# Fitting an antibody to an acyl carrier protein

A serine at the start of a helix marks this site on an acyl carrier protein from Actinomycetes. In this family, that serine normally bears the phosphopantetheine arm that holds acyl chains. No binder described here was made or tested, and all structures and outcomes were computed.

Target sequence: MNDSISARVRAIVGRLAKVDREIGGDDRLIEDLGLSSMALVELSVALESEFDLQPVGGDEAPADLATVADLEKLIAAAQSSATPAI

Starting antibody Fv: VH: EVQLVESGGDLVKPGGSLKLSCAASGFTIGGQVMSWVRQTPDKRLEWVATIDDNGSETYYPDTVKGRFTISRDNAKNTLYLQMSSLKSEDTAMYYCTRREPLGDGYLPFFAYWGQGTSVTVSS VL: NIMMTQSPSSLAVSAGEKVTMNCKSSQSLLTKLLRKEIFAWYQQKPGQSPKLLIYWATTRSSGVPDRFTGSGSGTDFTLTISSVQTEDLAVYYCHQALHEDTLTFGGGTKLEIK

Co-folded model of the target and the binder:
Amino acid sequence: MNDSISARVRAIVGRLAKVDREIGGDDRLIEDLGLSSMALVELSVALESEFDLQPVGGDEAPADLATVADLEKLIAAAQSSATPAI
Amino acid sequence: EVQLVESGGDLVKPGGSLKLSCAASGFTIGGQVMSWVRQTPDKRLEWVATIDDNGSETYYPDTVKGRFTISRDNAKNTLYLQMSSLKSEDTAMYYCTRREPLGDGYLPFFAYWGQGTSVTVSS
Amino acid sequence: NIMMTQSPSSLAVSAGEKVTMNCKSSQSLLTKLLRKEIFAWYQQKPGQSPKLLIYWATTRSSGVPDRFTGSGSGTDFTLTISSVQTEDLAVYYCHQALHEDTLTFGGGTKLEIK
Repeated sequence: MNDSISARVRAIVGRLAKVDREIGGDDRLIEDLGLSSMALVELSVALESEFDLQPVGGDEAPADLATVADLEKLIAAAQSSATPAI
Repeated sequence: EVQLVESGGDLVKPGGSLKLSCAASGFTIGGQVMSWVRQTPDKRLEWVATIDDNGSETYYPDTVKGRFTISRDNAKNTLYLQMSSLKSEDTAMYYCTRREPLGDGYLPFFAYWGQGTSVTVSS
Repeated sequence: NIMMTQSPSSLAVSAGEKVTMNCKSSQSLLTKLLRKEIFAWYQQKPGQSPKLLIYWATTRSSGVPDRFTGSGSGTDFTLTISSVQTEDLAVYYCHQALHEDTLTFGGGTKLEIK
């Protein structure tokens, strides 16, 4: 896993979840970090801006992203295939 | 089963204050993102306040920021909207809404609405 | 701030006809990580509170008949009623919830039944 990606993801997650501790990859976004659906949308927007992510096909439920590590894996995959937007 | 019942709407003069209540039943308010949405006489819908699931964060549009305060009392299972410095453009039906989800998981939409309480600000 | 523009502002049709109404947002409502449109349709019948009709742009809320179809993505969204019934008389509102401090609704489309 790219350590730069992990550090940047966890900084954003930590600001939105407002926890007093270090964020681990095994932390569950809802159950461990307490993110509401409102906060999950904000997190997605913040991460898309941070990493300049491209649109992808298909619909997935928010529950498919259970942990911080799941986010990191998705972002790493998107970065390896991404073309910069206009 | 989920019910939201608003009360406290009244006729007030500009500059006045009013506190709206929303009694919740069928769920515990103290784990939910709750909001107030108003409908003006021309039938437009405007969001006016949100309180997060533990009460630590509140959000308002600029049109009411500094004049309106959303709060809740978890022991009474009741949401509040304290309105001050009321203006004629605050005239509306005020709805209490639950921001959180339909049964498919967490959703960021207004899933449950009360029947509304009417506020008229007129000189 | 995200502006939501609905068209038409009103329309009148006969029962059984197909109806299409549109909503355009001033910026994309797609979250790329969630792969969801943070967009919903609400129905408000006369004398009633608004009711969540369609969420994620395309998913019908519980109890919503199959004749209601949401479609579109990004900035352009459509609500279609395939065969209008008399009980569908309502104002229909689009809504975006992409940013918590700028939640906005469209101005509404009033549907009348001749």

Numbering runs sequentially along each chain, without an antibody numbering scheme. Antibody residues are labelled heavy or light, and all others belong to the target. A script chose the replacements, applying each pair to the best design so far.

## The light-chain loops and their heavy-chain neighbours

Trial 1 combined heavy V33S with light L33D. The valine had grazed target S36 and M38, while the leucine, in CDR-L1, had rested against S44, L47, E48 and L53, its backbone hydrogen-bonded to E48. Predicted affinity was far lower than for the starting design. No reliable pose emerged, but a carboxylate would probably be poorly suited to lie among leucines and beside a glutamate.

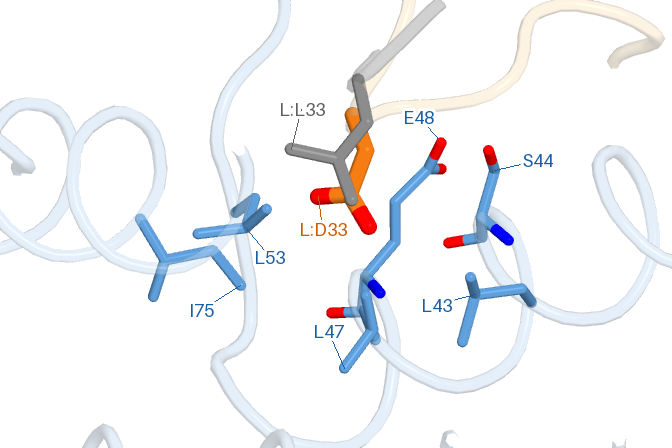
Light L33D is overlaid on the earlier pose, with the old side chain gray, the new one orange, and target residues including L47, E48 and L53 blue. Here and below, any dashes link polar atoms that lie close in one sampled model; a bond that most other predictions lack is treated as absent in the text.

Trial 2 paired heavy E100L with light R35K. The glutamate had hydrogen-bonded to target S37, and the arginine had formed a salt bridge with E60. Swapping these in was predicted to give a much weaker binder. Its placement was uncertain. Leucine's side chain cannot hydrogen-bond and lysine has less reach than arginine, so either could have mattered.

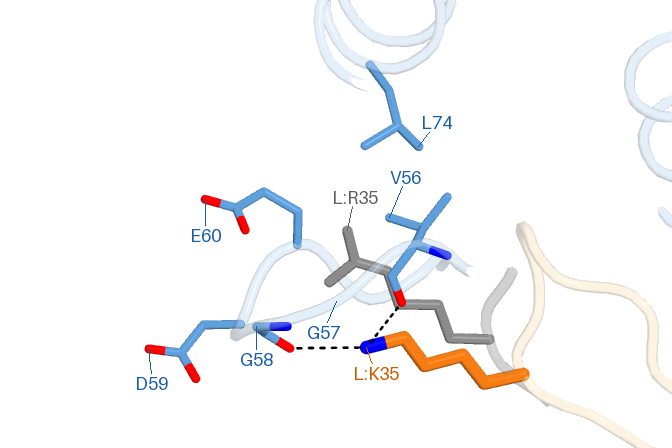
Light R35K is shown with target V56, D59 and E60.

Trial 3 made light L33I/I38M, changing the leucine beside target L47 and L53 and an isoleucine that touched V41. The modelled complex appeared far less stable. Without a dependable pose, contacts could not explain why this conservative pair cost so much.

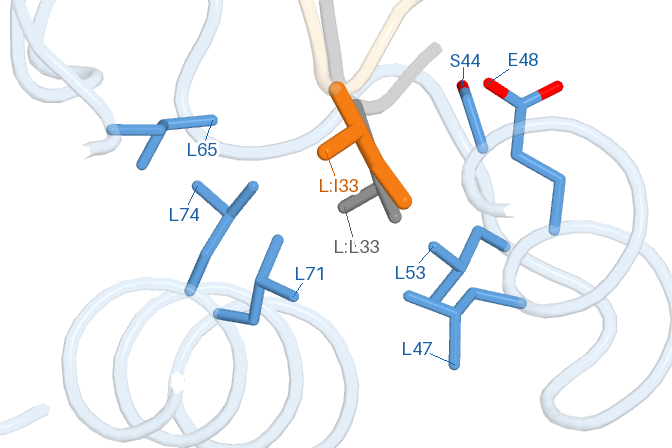
Light L33I is shown among target L47, L53 and L74.

Trial 4 made light T31Y/R35K. The threonine had brushed target V41, S44, V45 and E48, and the arginine had paired with E60. The computed effect on binding was strongly unfavorable. The new contacts were unresolved, though tyrosine may have been too bulky so near the helix.

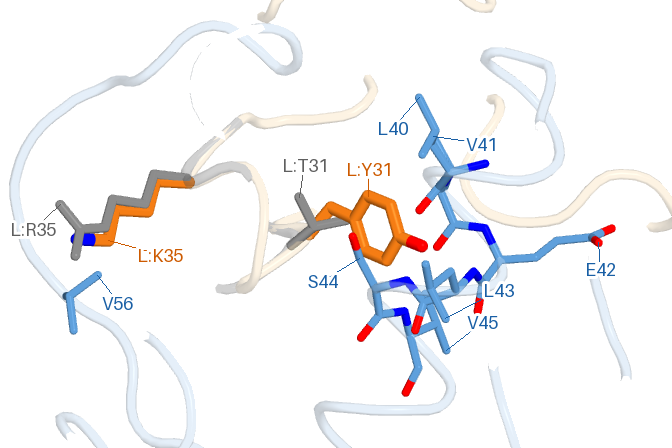
Light T31Y/R35K is overlaid on the earlier pose near target V41, S44 and V45.

Trial 5 made light R35K/A97F, changing the same arginine and a CDR-L3 alanine that grazed target V41. Predicted affinity was lower, and the pose was again unreliable. Light R35K had now recurred in several setbacks, suggesting a preference for arginine, but it was never tested alone.

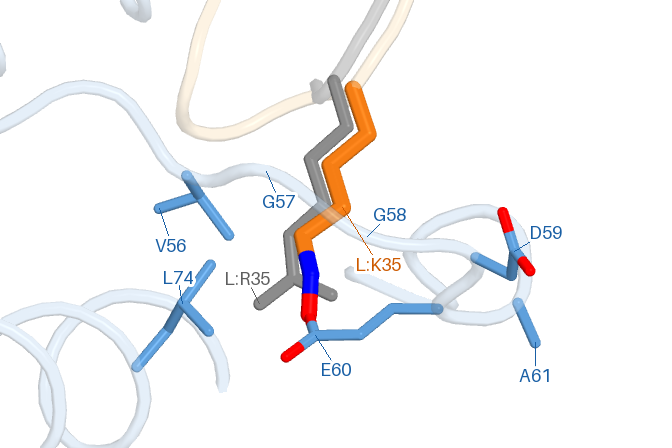
Light R35K is shown beside the target loop from V56 to A61.

Trial 6 made light L33I/E100S, replacing the leucine beside target L47 and L53 and a CDR-L3 glutamate that lay against M38. The pair was predicted to make a stronger binder and was carried forward. The isoleucine kept the leucine's contacts and added L74, while the serine touched M38 and E42. Elsewhere, heavy T50 met M38 and heavy D53 formed a salt bridge with K18, although heavy E100 lost its bond to S37.

Fuller hydrophobic packing, less repulsion near E42, or both could explain the gain. In hindsight, light I38M became the likelier culprit in trial 3.

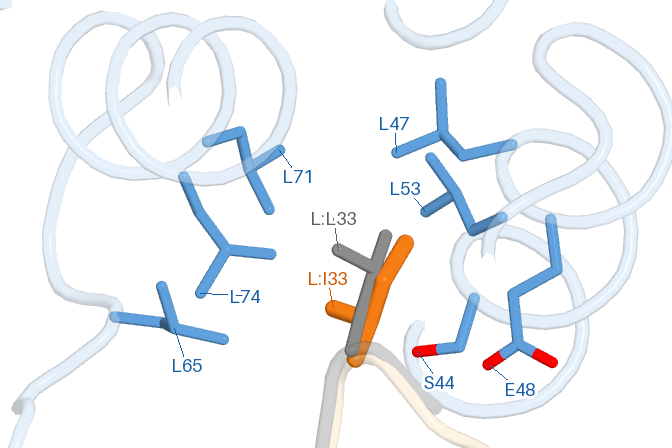
Light L33I is shown with target S44, L47, E48, L53 and L74.

## CDR-H3 and the start of the helix

Trial 7 made heavy N54I/L107I. The asparagine, in CDR-H2, had touched target K18, and the leucine's backbone, in CDR-H3, had hydrogen-bonded to S37. The modelled complex appeared more stable, and this became the best design so far. Both contacts persisted, and heavy E100 now hydrogen-bonded to the side chain and backbone of S37, while heavy T50 eased away from M38. Isoleucine may have suited the hydrocarbon stem of K18 or helped to position CDR-H3.

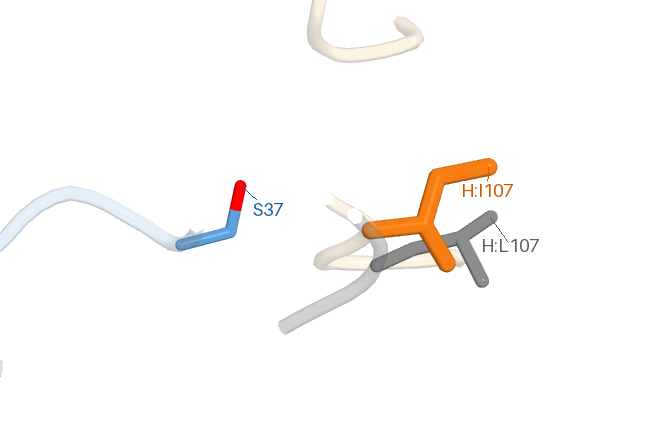
Heavy L107I is shown beside target S37.

Trial 8 combined heavy P108S with light S100A. The proline had rested on target S37 and V41. The serine had touched M38 and, by this stage, hydrogen-bonded to E42. The predicted effect was strongly unfavorable. Heavy S108 only grazed S37 and M38, light A100 met E42 without a hydrogen bond, and heavy Y106 lost its hold on L35 and S36. A looser CDR-H3 and the missing light-chain hydroxyl were both plausible causes.

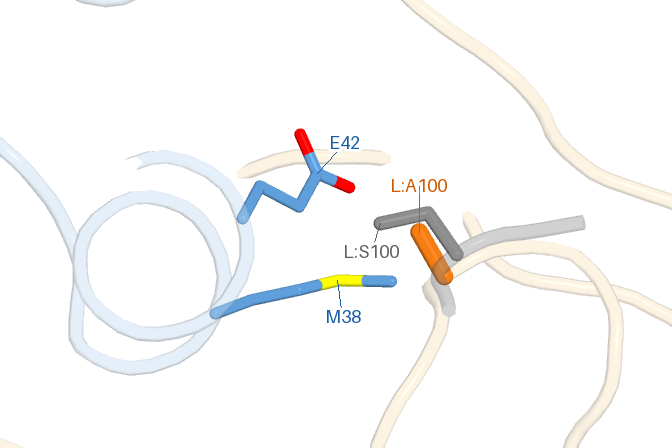
Light S100A is shown with target M38 and E42.

Trial 9 made heavy Y106L/P108I, changing that proline and a tyrosine that had covered target I30, S36, S37 and L40 and hydrogen-bonded to the backbone of L35 and S37. Computed affinity was lower than for the best design so far. The isoleucine preserved the proline's contacts, but the leucine reached only S37, and heavy E100 let go of that serine. Losing the tyrosine's broad ring and hydrogen bonds probably contributed.

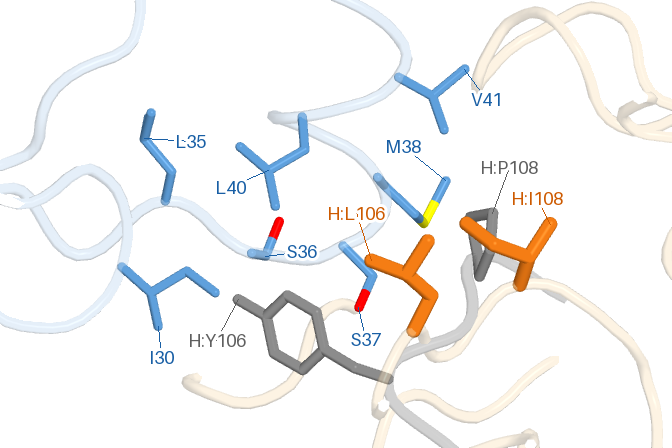
Heavy Y106L/P108I is shown with target I30, L35, S37, L40 and V41.

## The helix face from M38 to V45 and its flanks

Trial 10 paired heavy Y59F with light T31I. The tyrosine had skimmed target M38 and E42, and the threonine had sat against S44. The swap was expected to leave a much weaker binder. The phenylalanine settled on M38 and the isoleucine added V45, yet heavy E100 and heavy Y106 lost hydrogen bonds to the target backbone. The added packing may have shifted CDR-H3 out of register.

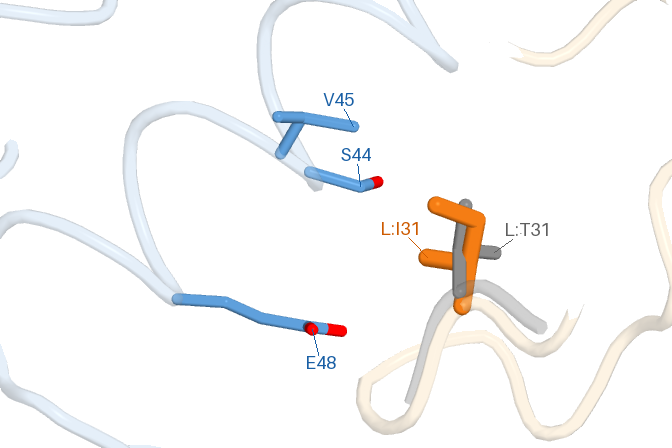
Light T31I is shown with target S44, V45 and E48.

Trial 11 made light L34R/L98W. The first leucine had contacted target V41 and S44, and the second V45. The predicted complex appeared far less stable and had no trustworthy pose. A charge and a bulky ring probably fitted poorly against these small hydrophobic valines.

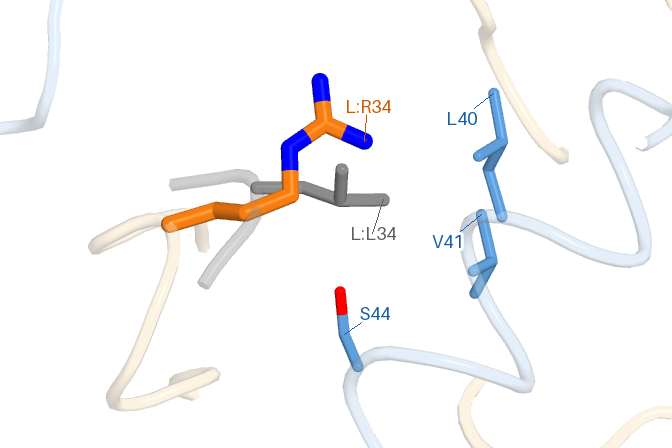
Light L34R is shown near target L40, V41 and S44.

Trial 12 combined heavy Y59P with light A97Y. The tyrosine had lightly touched target M38 and E42, and the alanine V41. The computed effect was strongly unfavorable. The proline made no lasting contact, the new tyrosine merely brushed M38 and V41, and heavy E100 disengaged from S37. Backbone distortion or crowding may have spread from these marginal positions.

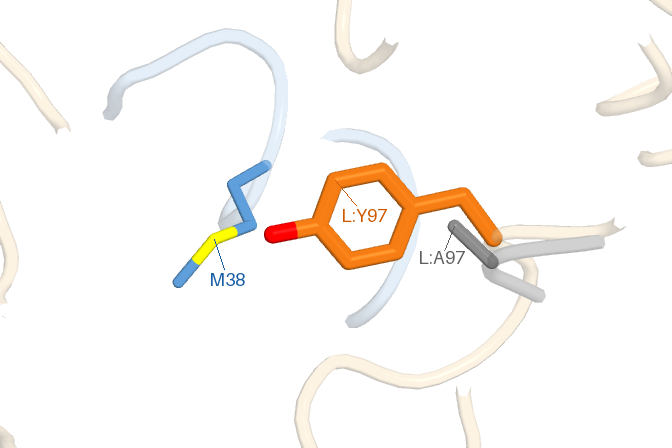
Light A97Y is shown beside target M38.

Trial 13 made heavy T50S/R99L, in CDR-H2 and CDR-H3, where both residues had grazed target M38. Predicted affinity was higher, and both replacements were kept. The serine had no steady contact and the leucine only skimmed S37 and M38, so contacts did not explain the gain. Removing a charge near M38 may have helped.

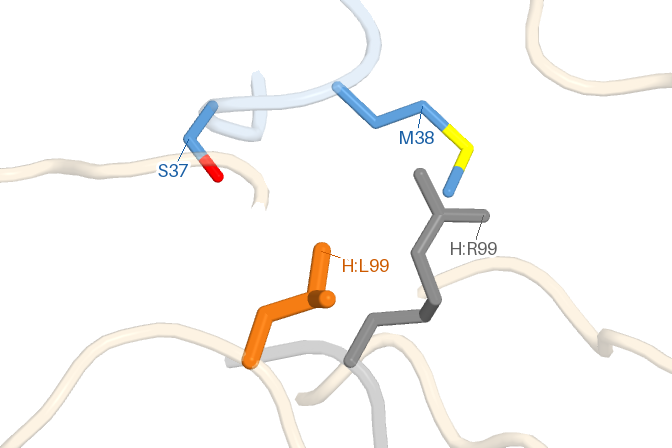
Heavy R99L is shown with target S37 and M38.

Trial 14 paired heavy E100Q with light R35P. The glutamate had held target S37, while the arginine by now hydrogen-bonded to the backbone of E60 and lay against P62. The swap was predicted to give a far weaker binder, with no dependable placement. Glutamine is a weaker hydrogen-bond acceptor than glutamate, and proline lacks arginine's donors, so both sites may have suffered.

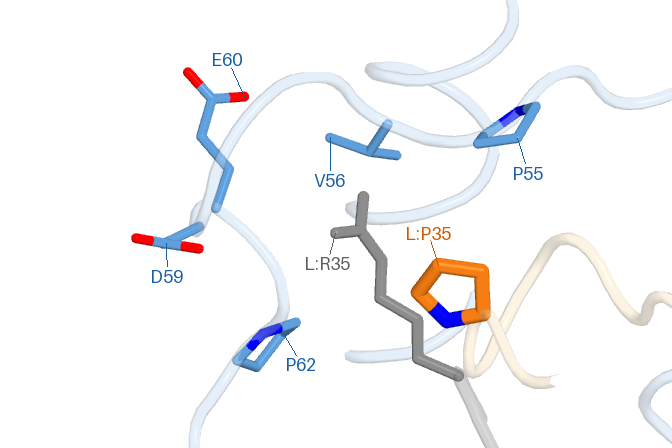
Light R35P is shown near target V56, E60 and P62.

Trial 15 made light I38F/S100D, at positions that had touched target V41 and M38, respectively. The modelled complex appeared far less stable, and its contacts were uncertain. Phenylalanine may have crowded V41, while aspartate would have returned a negative charge to the neighbourhood of E42.

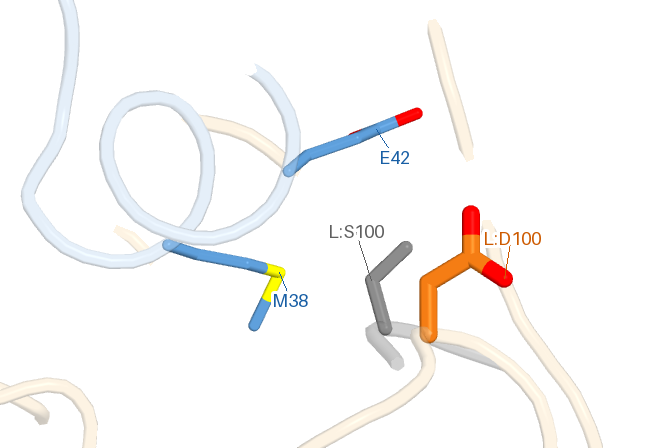
Light S100D is overlaid on the earlier pose beside target M38 and E42.

## The whole interface

The overall best design came from trial 13 and carried heavy T50S/N54I/R99L/L107I and light L33I/E100S. It was predicted to bind far better than the starting design, with moderate confidence in its interface.

Final sequences: VH: EVQLVESGGDLVKPGGSLKLSCAASGFTIGGQVMSWVRQTPDKRLEWVASIDDIGSETYYPDTVKGRFTISRDNAKNTLYLQMSSLKSEDTAMYYCTRLEPLGDGYIPFFAYWGQGTSVTVSS VL: NIMMTQSPSSLAVSAGEKVTMNCKSSQSLLTKILRKEIFAWYQQKPGQSPKLLIYWATTRSSGVPDRFTGSGSGTDFTLTISSVQTEDLAVYYCHQALHSDTLTFGGGTKLEIK

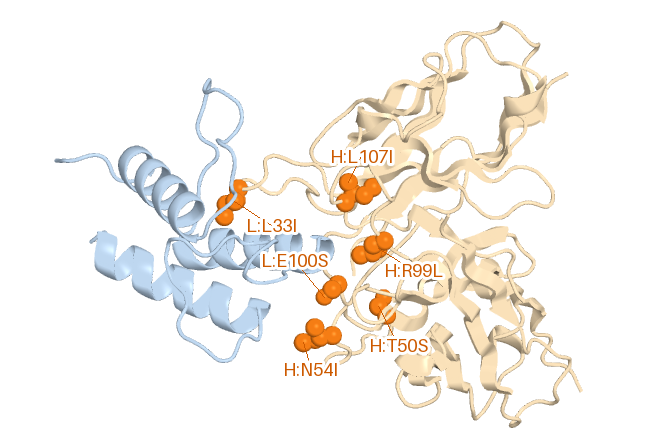
The final complex is shown with the target pale blue, the binder pale orange, and side chains that differ from the start as orange spheres.

Because replacements came in pairs, preferences at single positions remain inferences. Around target S37, the predictions favored a carboxylate at heavy 100, tyrosine at heavy 106 and proline at heavy 108, accompanied by aliphatic side chains at heavy 54, 99 and 107. Along the helix, they favored isoleucine at light 33 against L47, L53 and L74, and medium-sized aliphatic residues at light 34, 38 and 98 over V41 and V45. They also favored small hydroxyl-bearing residues at light 31 and 100, and arginine at light 35 near E60.

The predictions argued against charges on the hydrophobic patches, acidic residues beside E42, larger side chains crowding the helix, and extra packing that comes at the expense of the hydrogen bonds around S37.